Client: The target is the plasmid stabilization protein from Acidobacteriota.
Target sequence: MRIRFLSLANREVDDAVQWYEAREEGLSREFLDELDRVVRLVRRYPFAGMQIEPDVRRFLFTRFPYSLIYGIDEETIVVIAVASQHREPTYWSDRI
Starting binder sequence: GDYYVNEDGNLQFSSLEAQIKFVKGSKGMTDEELIKFFTDNGFDKKEVKKLIKDMKKEGVEPTLTLLLLILAYFDPEKAKEVVKKLQ

Folding the sequences together gives this model.
Amino acid sequence: MRIRFLSLANREVDDAVQWYEAREEGLSREFLDELDRVVRLVRRYPFAGMQIEPDVRRFLFTRFPYSLIYGIDEETIVVIAVASQHREPTYWSDRI
Amino acid sequence: GDYYVNEDGNLQFSSLEAQIKFVKGSKGMTDEELIKFFTDNGFDKKEVKKLIKDMKKEGVEPTLTLLLLILAYFDPEKAKEVVKKLQ
């Protein structure tokens, strides 16, 4: 399937990368590697994420405390958020 | 229970905490144990093996919870029975 990130979701990726780069050499790369693996799996199996709203799914990262928040619009996966699990679980709800 | 399978094959959870508990609570099964578990519950062995292979190809660890999330979409009725057994 095609994939598209909302601009706020892209900003969250950038913020996470900056945060991990400042903490430890190589950590931001490991975060991006996990994001890439999650995205590839979700593109192959769009229903792998747990349904949290009728049109919204959550896929939990395993190494980092983040979630991919996404919806499916026809043949496109729309990434609504790359959400820290430390934030309010529904903070992204006004993006949809 | 903290979760169930709806008529469309989607796992429904009572909270984010329940979802995290579900995902993290399934660690420690081998590929062979996963295949046996789902095959014993009526899922097709070839499809389970393919799913495990695809997850590994993408670098994702196959787990009971992740397999169940995907398999429930393909056969909601069998998945409902599995969920009952897990709770």
Structures and binding outcomes alike are computed from predictions, not measured. Take the variant N10T + E58K first. On the binder, strand residue N10 hydrogen-bonds to the target's Q51 and R57, while helix residue E58 pairs with the target's R40 and R44. What happens?

Consultant: Predicted binding is far weaker, so the starting design remains the running best. The model gives no reliable placement for either new residue. A likely factor is charge: K58 would put a positive group where the target already presents two arginines.

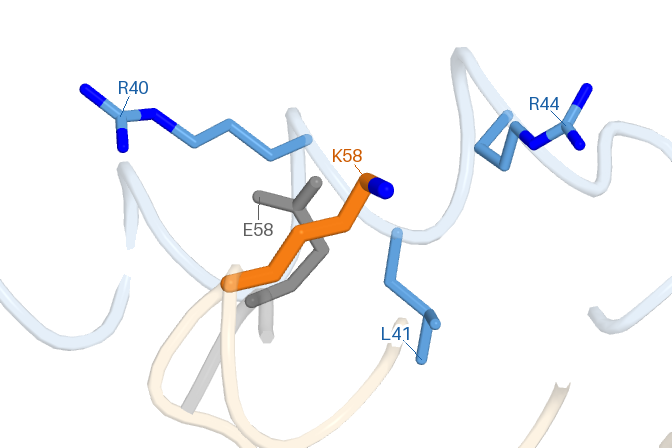
The E58K mutation, with the old side chain in gray, the new one in orange and the target's R40, L41 and R44 in blue. Dashes in these pictures mark polar contacts in a single prediction; the description keeps to bonds found in a majority of the models.

Client: What about N10T + Q12K? Both binder residues sit on the same strand and hydrogen-bond to the target's Q51, with N10 also reaching R57.

Consultant: This variant is expected to reduce affinity, and the running best is unchanged. The new contacts can't be read with confidence. Both mutations remove a side-chain amide, which probably costs some of the polar bonding to Q51.

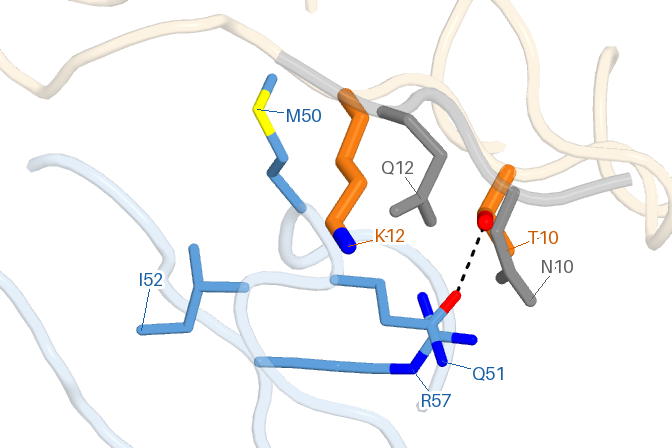
N10T and Q12K near the target's M50, Q51, I52 and R57.

Client: Does N10S + L51I do any better? L51 is on a binder helix, against the target's Y45.

Consultant: It is predicted to diminish binding, so the running best stands. Neither replacement is placed dependably. Serine is polar but lacks asparagine's amide, a plausible loss beside Q51 and R57. The share due to L51I, a change of shape rather than polarity, is unknown.

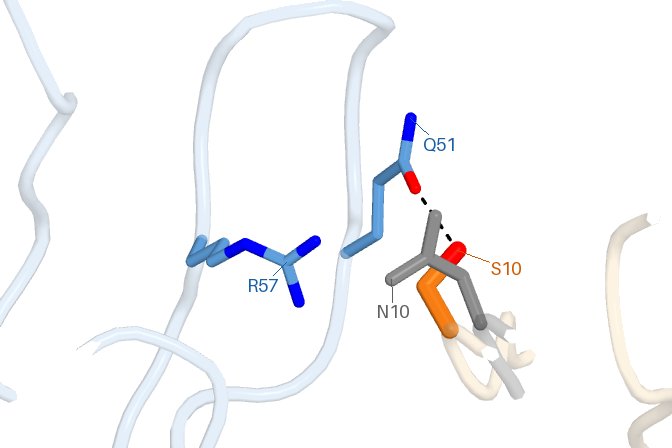
N10S beside the target's Q51 and R57.

Client: Next is Q19W + L69W, two large aromatics on separate binder helices. Q19 packs against the target's M50 and hydrogen-bonds to R58; L69 also packs against M50.

Consultant: Predicted binding drops sharply, and the running best is kept. The predicted pose is too uncertain to show what the tryptophans touch. Bulk is the likely problem, since both side chains would crowd the region around M50.

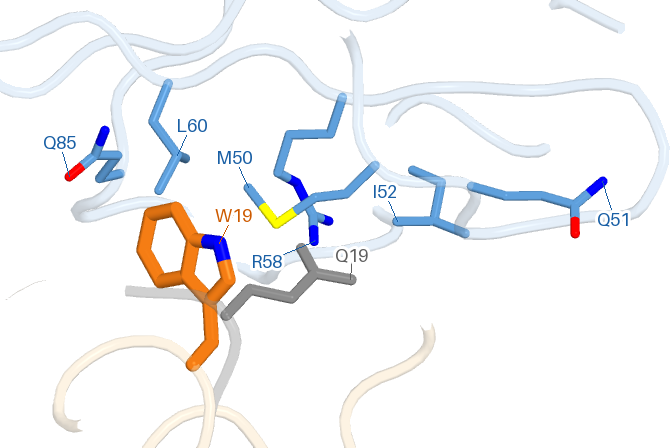
Q19W, with the variant laid onto the earlier design's pose, near the target's M50, Q51, I52, R58, L60 and Q85.

Client: And Q19R + L66V? L66, on the binder's last helix, packs against the target's L41 and F59.

Consultant: The variant is predicted to diminish binding greatly. It isn't carried forward. No trustworthy contacts emerge for R19 or V66, but R19 would bring positive charge towards the target's R58, which probably hurts. V66 is also smaller than leucine, so the blame can't be divided.

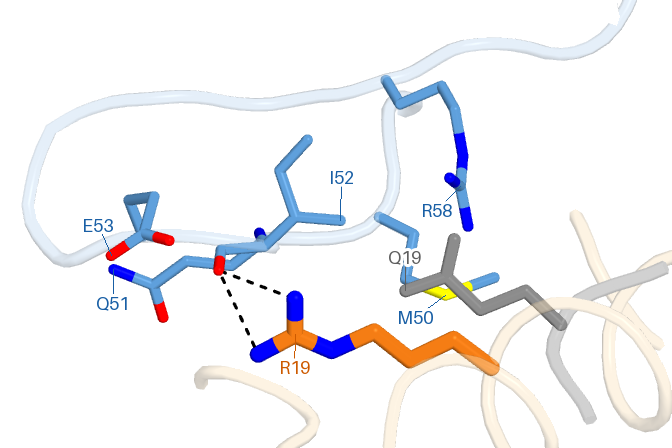
Q19R with the target's M50, Q51, I52, E53 and R58.

Client: Consider N6Y + F13G. Both are strand positions on the binder: N6 only grazes the target's Q51, while F13 packs on M50.

Consultant: Affinity is expected to fall heavily, leaving the running best in place. The position of the altered strand against the target is unclear. Glycine has no side chain to replace phenylalanine's hydrophobic contact with M50, a probable contributor, though N6Y may matter too.

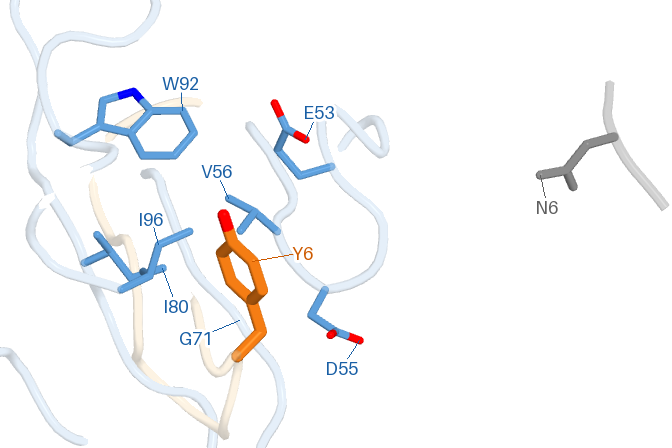
N6Y, with the variant laid onto the earlier design's pose, and the target's E53, D55, V56, G71, I80, W92 and I96.

Client: N6L + E58Q keeps E58's approximate size but removes its charge. How does that fare?

Consultant: Predicted binding is weaker, and the running best remains. The contacts of L6 and Q58 stay unresolved. Glutamine can't form the salt bridges that E58 makes with the target's R40 and R44, so lost charge pairing is a reasonable inference, with N6L's part unseparated.

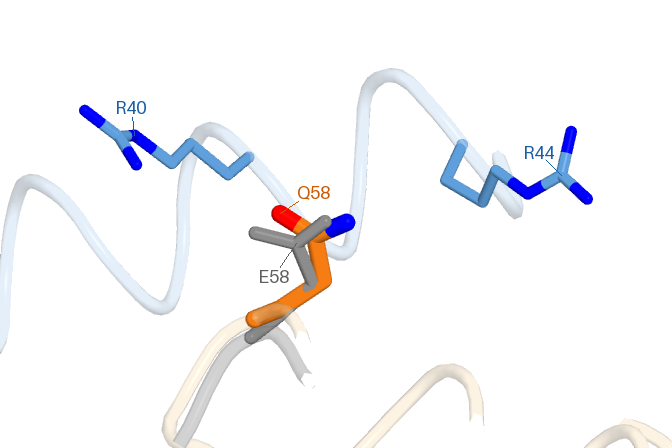
E58Q facing the target's R40 and R44.

Client: What does L16M + D54E do? Helix residue L16 packs against the target's R58 and P89. D54, on another binder helix, packs on R44 and Y45, hydrogen-bonds to Y45 and forms a salt bridge with R44.

Consultant: It is expected to reduce affinity, so neither mutation is kept. The model is unsure where M16 and E54 settle. E54 preserves the charge but is longer, which may disturb a close fit; the effect of L16M can't be told apart.

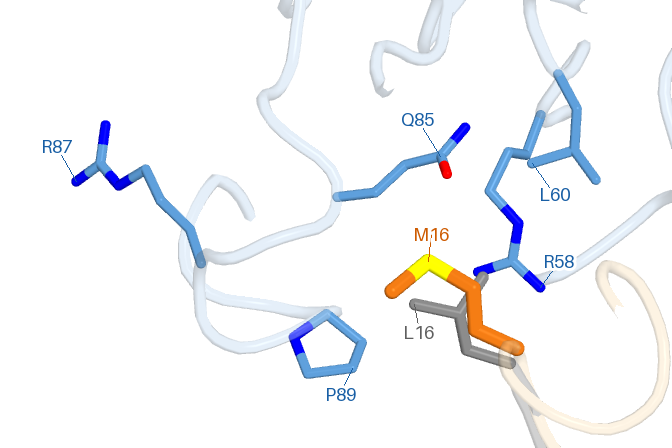
L16M near the target's R58, L60, Q85, R87 and P89.

Client: Try V23I + L69F, both larger hydrophobic residues. V23 packs on the target's M50 and L60, and L69 on M50.

Consultant: This variant is predicted to weaken binding by a large margin, and the running best holds. No settled contacts can be described for I23 or F69. Their added size may be hard to fit around M50, even though both remain hydrophobic.

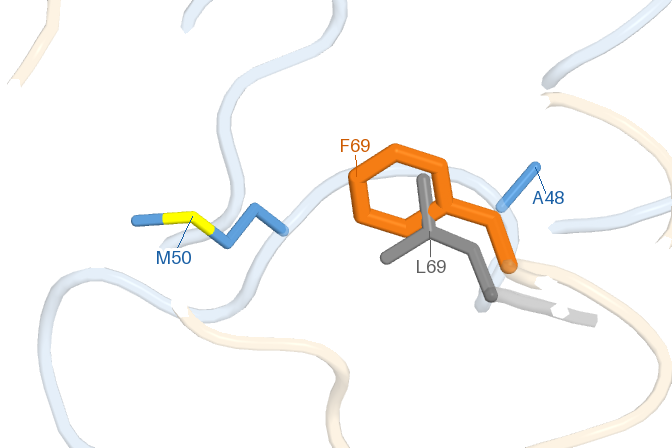
L69F near the target's A48 and M50.

Client: N10W + I70A enlarges one side chain and trims another. I70 sits on a binder helix against the target's Y45 and A48.

Consultant: Predicted binding is much weaker, with no change to the running best. The variant's interface isn't defined well enough to read. W10 lacks the amide of N10, and A70 offers less hydrophobic surface than isoleucine; either could contribute.

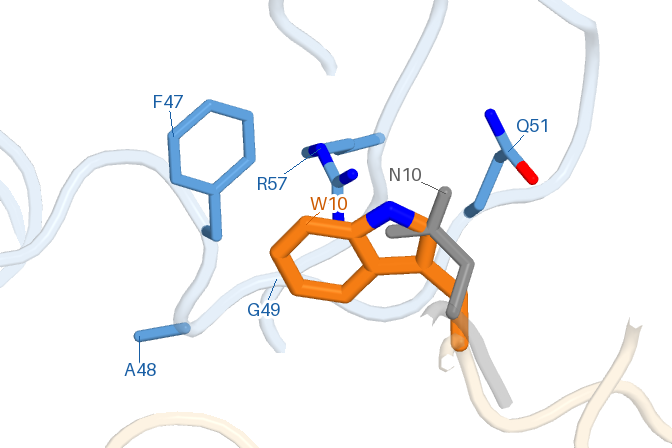
N10W, with the variant laid onto the earlier design's pose, and the target's F47, A48, G49, Q51 and R57.

Client: Then L16H + I70F: a more polar residue at 16 and an aromatic at 70?

Consultant: It is predicted to diminish binding strongly, and the running best carries on. Neither new side chain has a dependable position. F70 is bulkier than isoleucine, so crowding near the target's Y45 and A48 is possible, but L16H may share the cost.

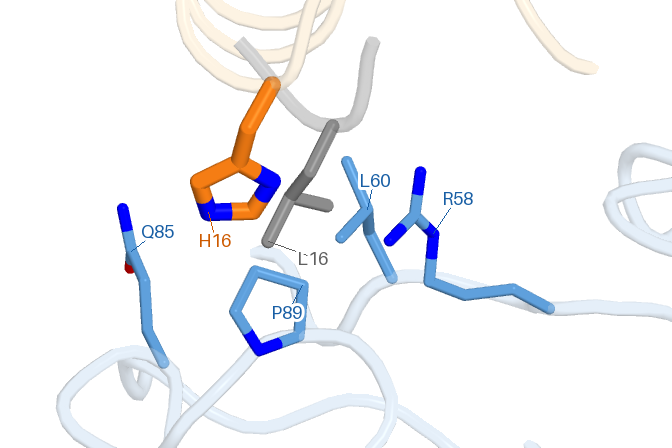
L16H with the target's R58, L60, Q85 and P89.

Client: Now Q19E + T65Y. Q19 still packs on the target's M50 and hydrogen-bonds to R58, while T65, on the last binder helix, has no steady target contact.

Consultant: This variant is expected to enhance affinity greatly and becomes the running best. E19 forms a salt bridge with the target's R58 and packs on L60; Y65 makes only slight contact with L60. The opposite charge at 19 is a likely benefit, but the two mutations aren't tested apart.

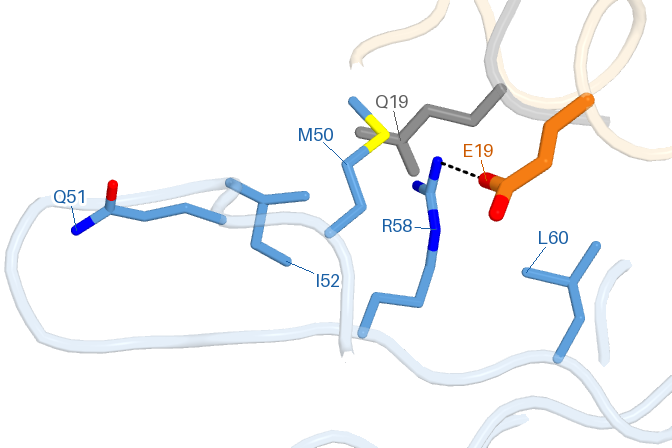
Q19E and the target's M50, Q51, I52, R58 and L60.

Client: Add G1N + L16R to that. G1 is in a loop away from the target, and L16 now packs on the target's R58 and Q85.

Consultant: Predicted binding is stronger, so both mutations are carried forward. N1 still has no steady contact, and R16 merely skims the target's Q85 and P89. Elsewhere, N10 regains hydrogen bonds to Q51 and R57, and E19 packs on M50. These shifts accompany the gain without clearly explaining it.

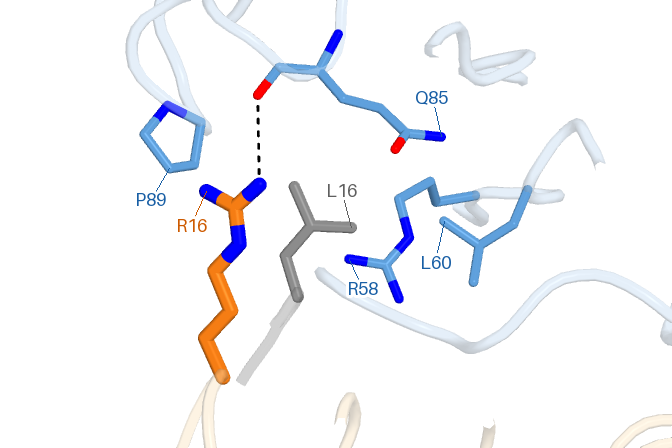
L16R near the target's R58, L60, Q85 and P89.

Client: What if L51K + Y65W comes next? L51 packs on the target's Y45, and Y65 now packs on L60.

Consultant: Predicted affinity falls by a wide margin, and the running best keeps L51 and Y65. K51 has little contact with Y45, while W65 moves to the target's F59 and T62. N10 also loses its contacts with Q51. Replacing a hydrophobic residue with a charged one at 51 probably hurts, though Y65W is tied up in the result.

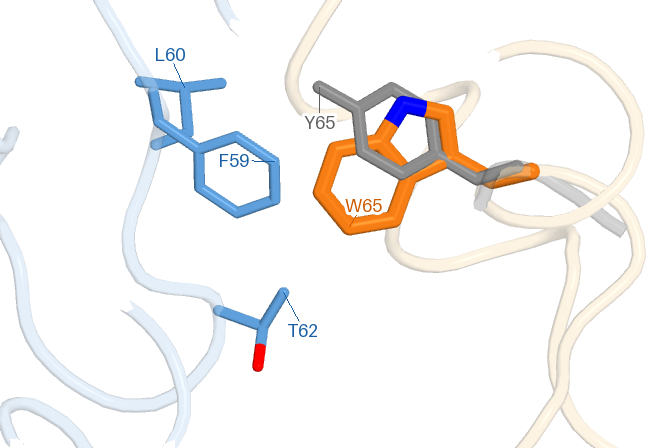
Y65W, with the old binder laid onto the new pose, and the target's F59, L60 and T62.

Client: Does L11Y + E19Y help? Strand residue L11 lightly touches the target's M50; E19 packs there too and pairs with R58.

Consultant: It is predicted to diminish binding severely, so the running best is retained. The tyrosines have no clear placement. Y19 lacks the negative charge that pairs with R58, a likely loss, while L11Y's contribution is unknown.

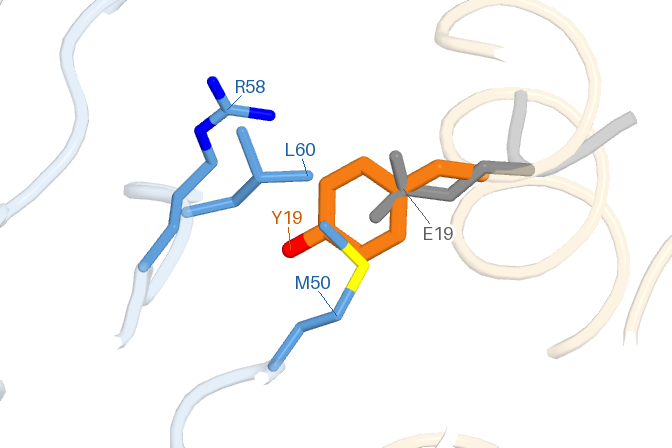
E19Y beside the target's M50, R58 and L60.

Client: L66Q + Y73Q puts two glutamines on the last binder helix. L66 packs on the target's F59, and Y73 on F47.

Consultant: This variant is predicted to boost binding and becomes the running best. Q66 still packs on F59 and its side chain adds a hydrogen bond to the backbone of A48; Q73 still packs on F47. The added polar contact may help, but the gain belongs to the pair.

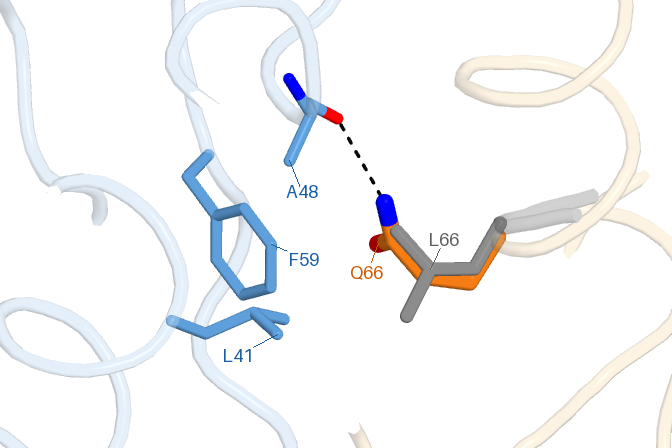
L66Q with the target's L41, A48 and F59.

Client: And Q12I + E58D? Q12's side chain hydrogen-bonds to the backbone of the target's Q51. E58 packs on R40 and L41, forms salt bridges with R40 and R44, and hydrogen-bonds to R40 through its own backbone.

Consultant: Predicted binding is far weaker; the running best stays as it was. I12 hardly meets Q51. D58 keeps its packing and the R44 salt bridge but loses both the salt bridge and the backbone hydrogen bond to R40. Fewer polar contacts are a likely reason, shared between the mutations.

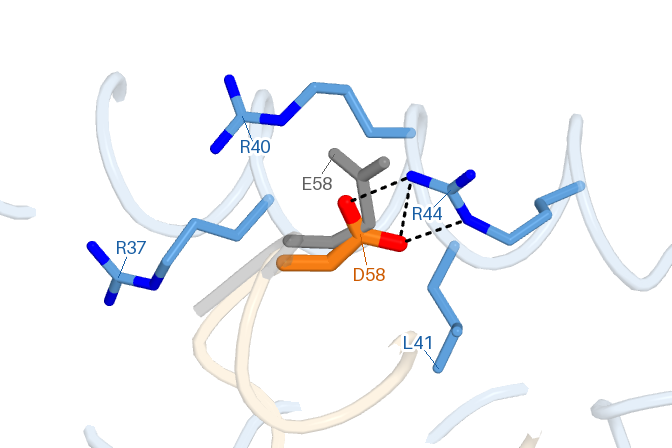
E58D near the target's R37, R40, L41 and R44.

Client: Which design comes out on top, and what does this target want from a binder?

Consultant: The overall best is the variant carrying Q19E, T65Y, G1N, L16R, L66Q and Y73Q, with predicted binding far stronger than the start.
Final binder sequence: NDYYVNEDGNLQFSSREAEIKFVKGSKGMTDEELIKFFTDNGFDKKEVKKLIKDMKKEGVEPTLYQLLLILAQFDPEKAKEVVKKLQ

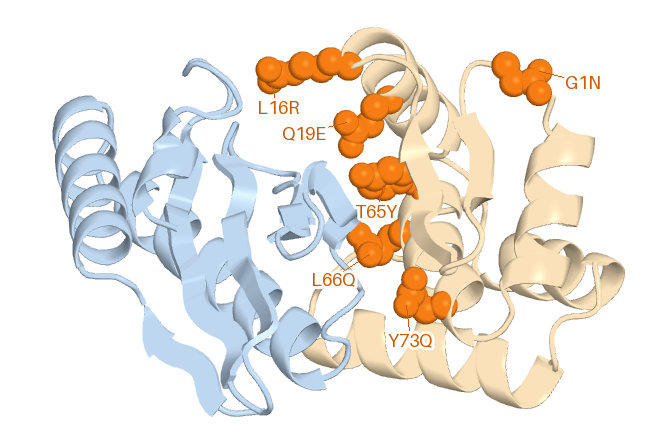
The whole final complex, with the target in pale blue, the binder in pale orange and the side chains that differ from the start as orange spheres.

The predictions favor acids facing the target's arginines: E19 at R58, D54 at R44, and E58 at R40 and R44. Every replacement tried from these acids scores worse in prediction, always alongside another mutation. On the binder strand, they favor the amides of N10 and Q12 near Q51, with F13 packing on M50.

Hydrophobic residues of moderate size suit the helices: L51 at Y45, V23 and L69 around M50, and I70 at Y45 and A48. Larger aromatics at 69 or 70, and alanine at 70, appear only in weaker variants. Y65 is favored near L60. Not every contact needs to be greasy, since Q66 and Q73 work as a pair beside F59 and F47.

What to avoid, with the same caution about paired mutations, is new positive charge at 19, 51 or 58, and lost amides at 10 or 12. Positive charge isn't barred everywhere: R16 belongs to a favored pair, and K50 and K57 remain near R44 in the best design.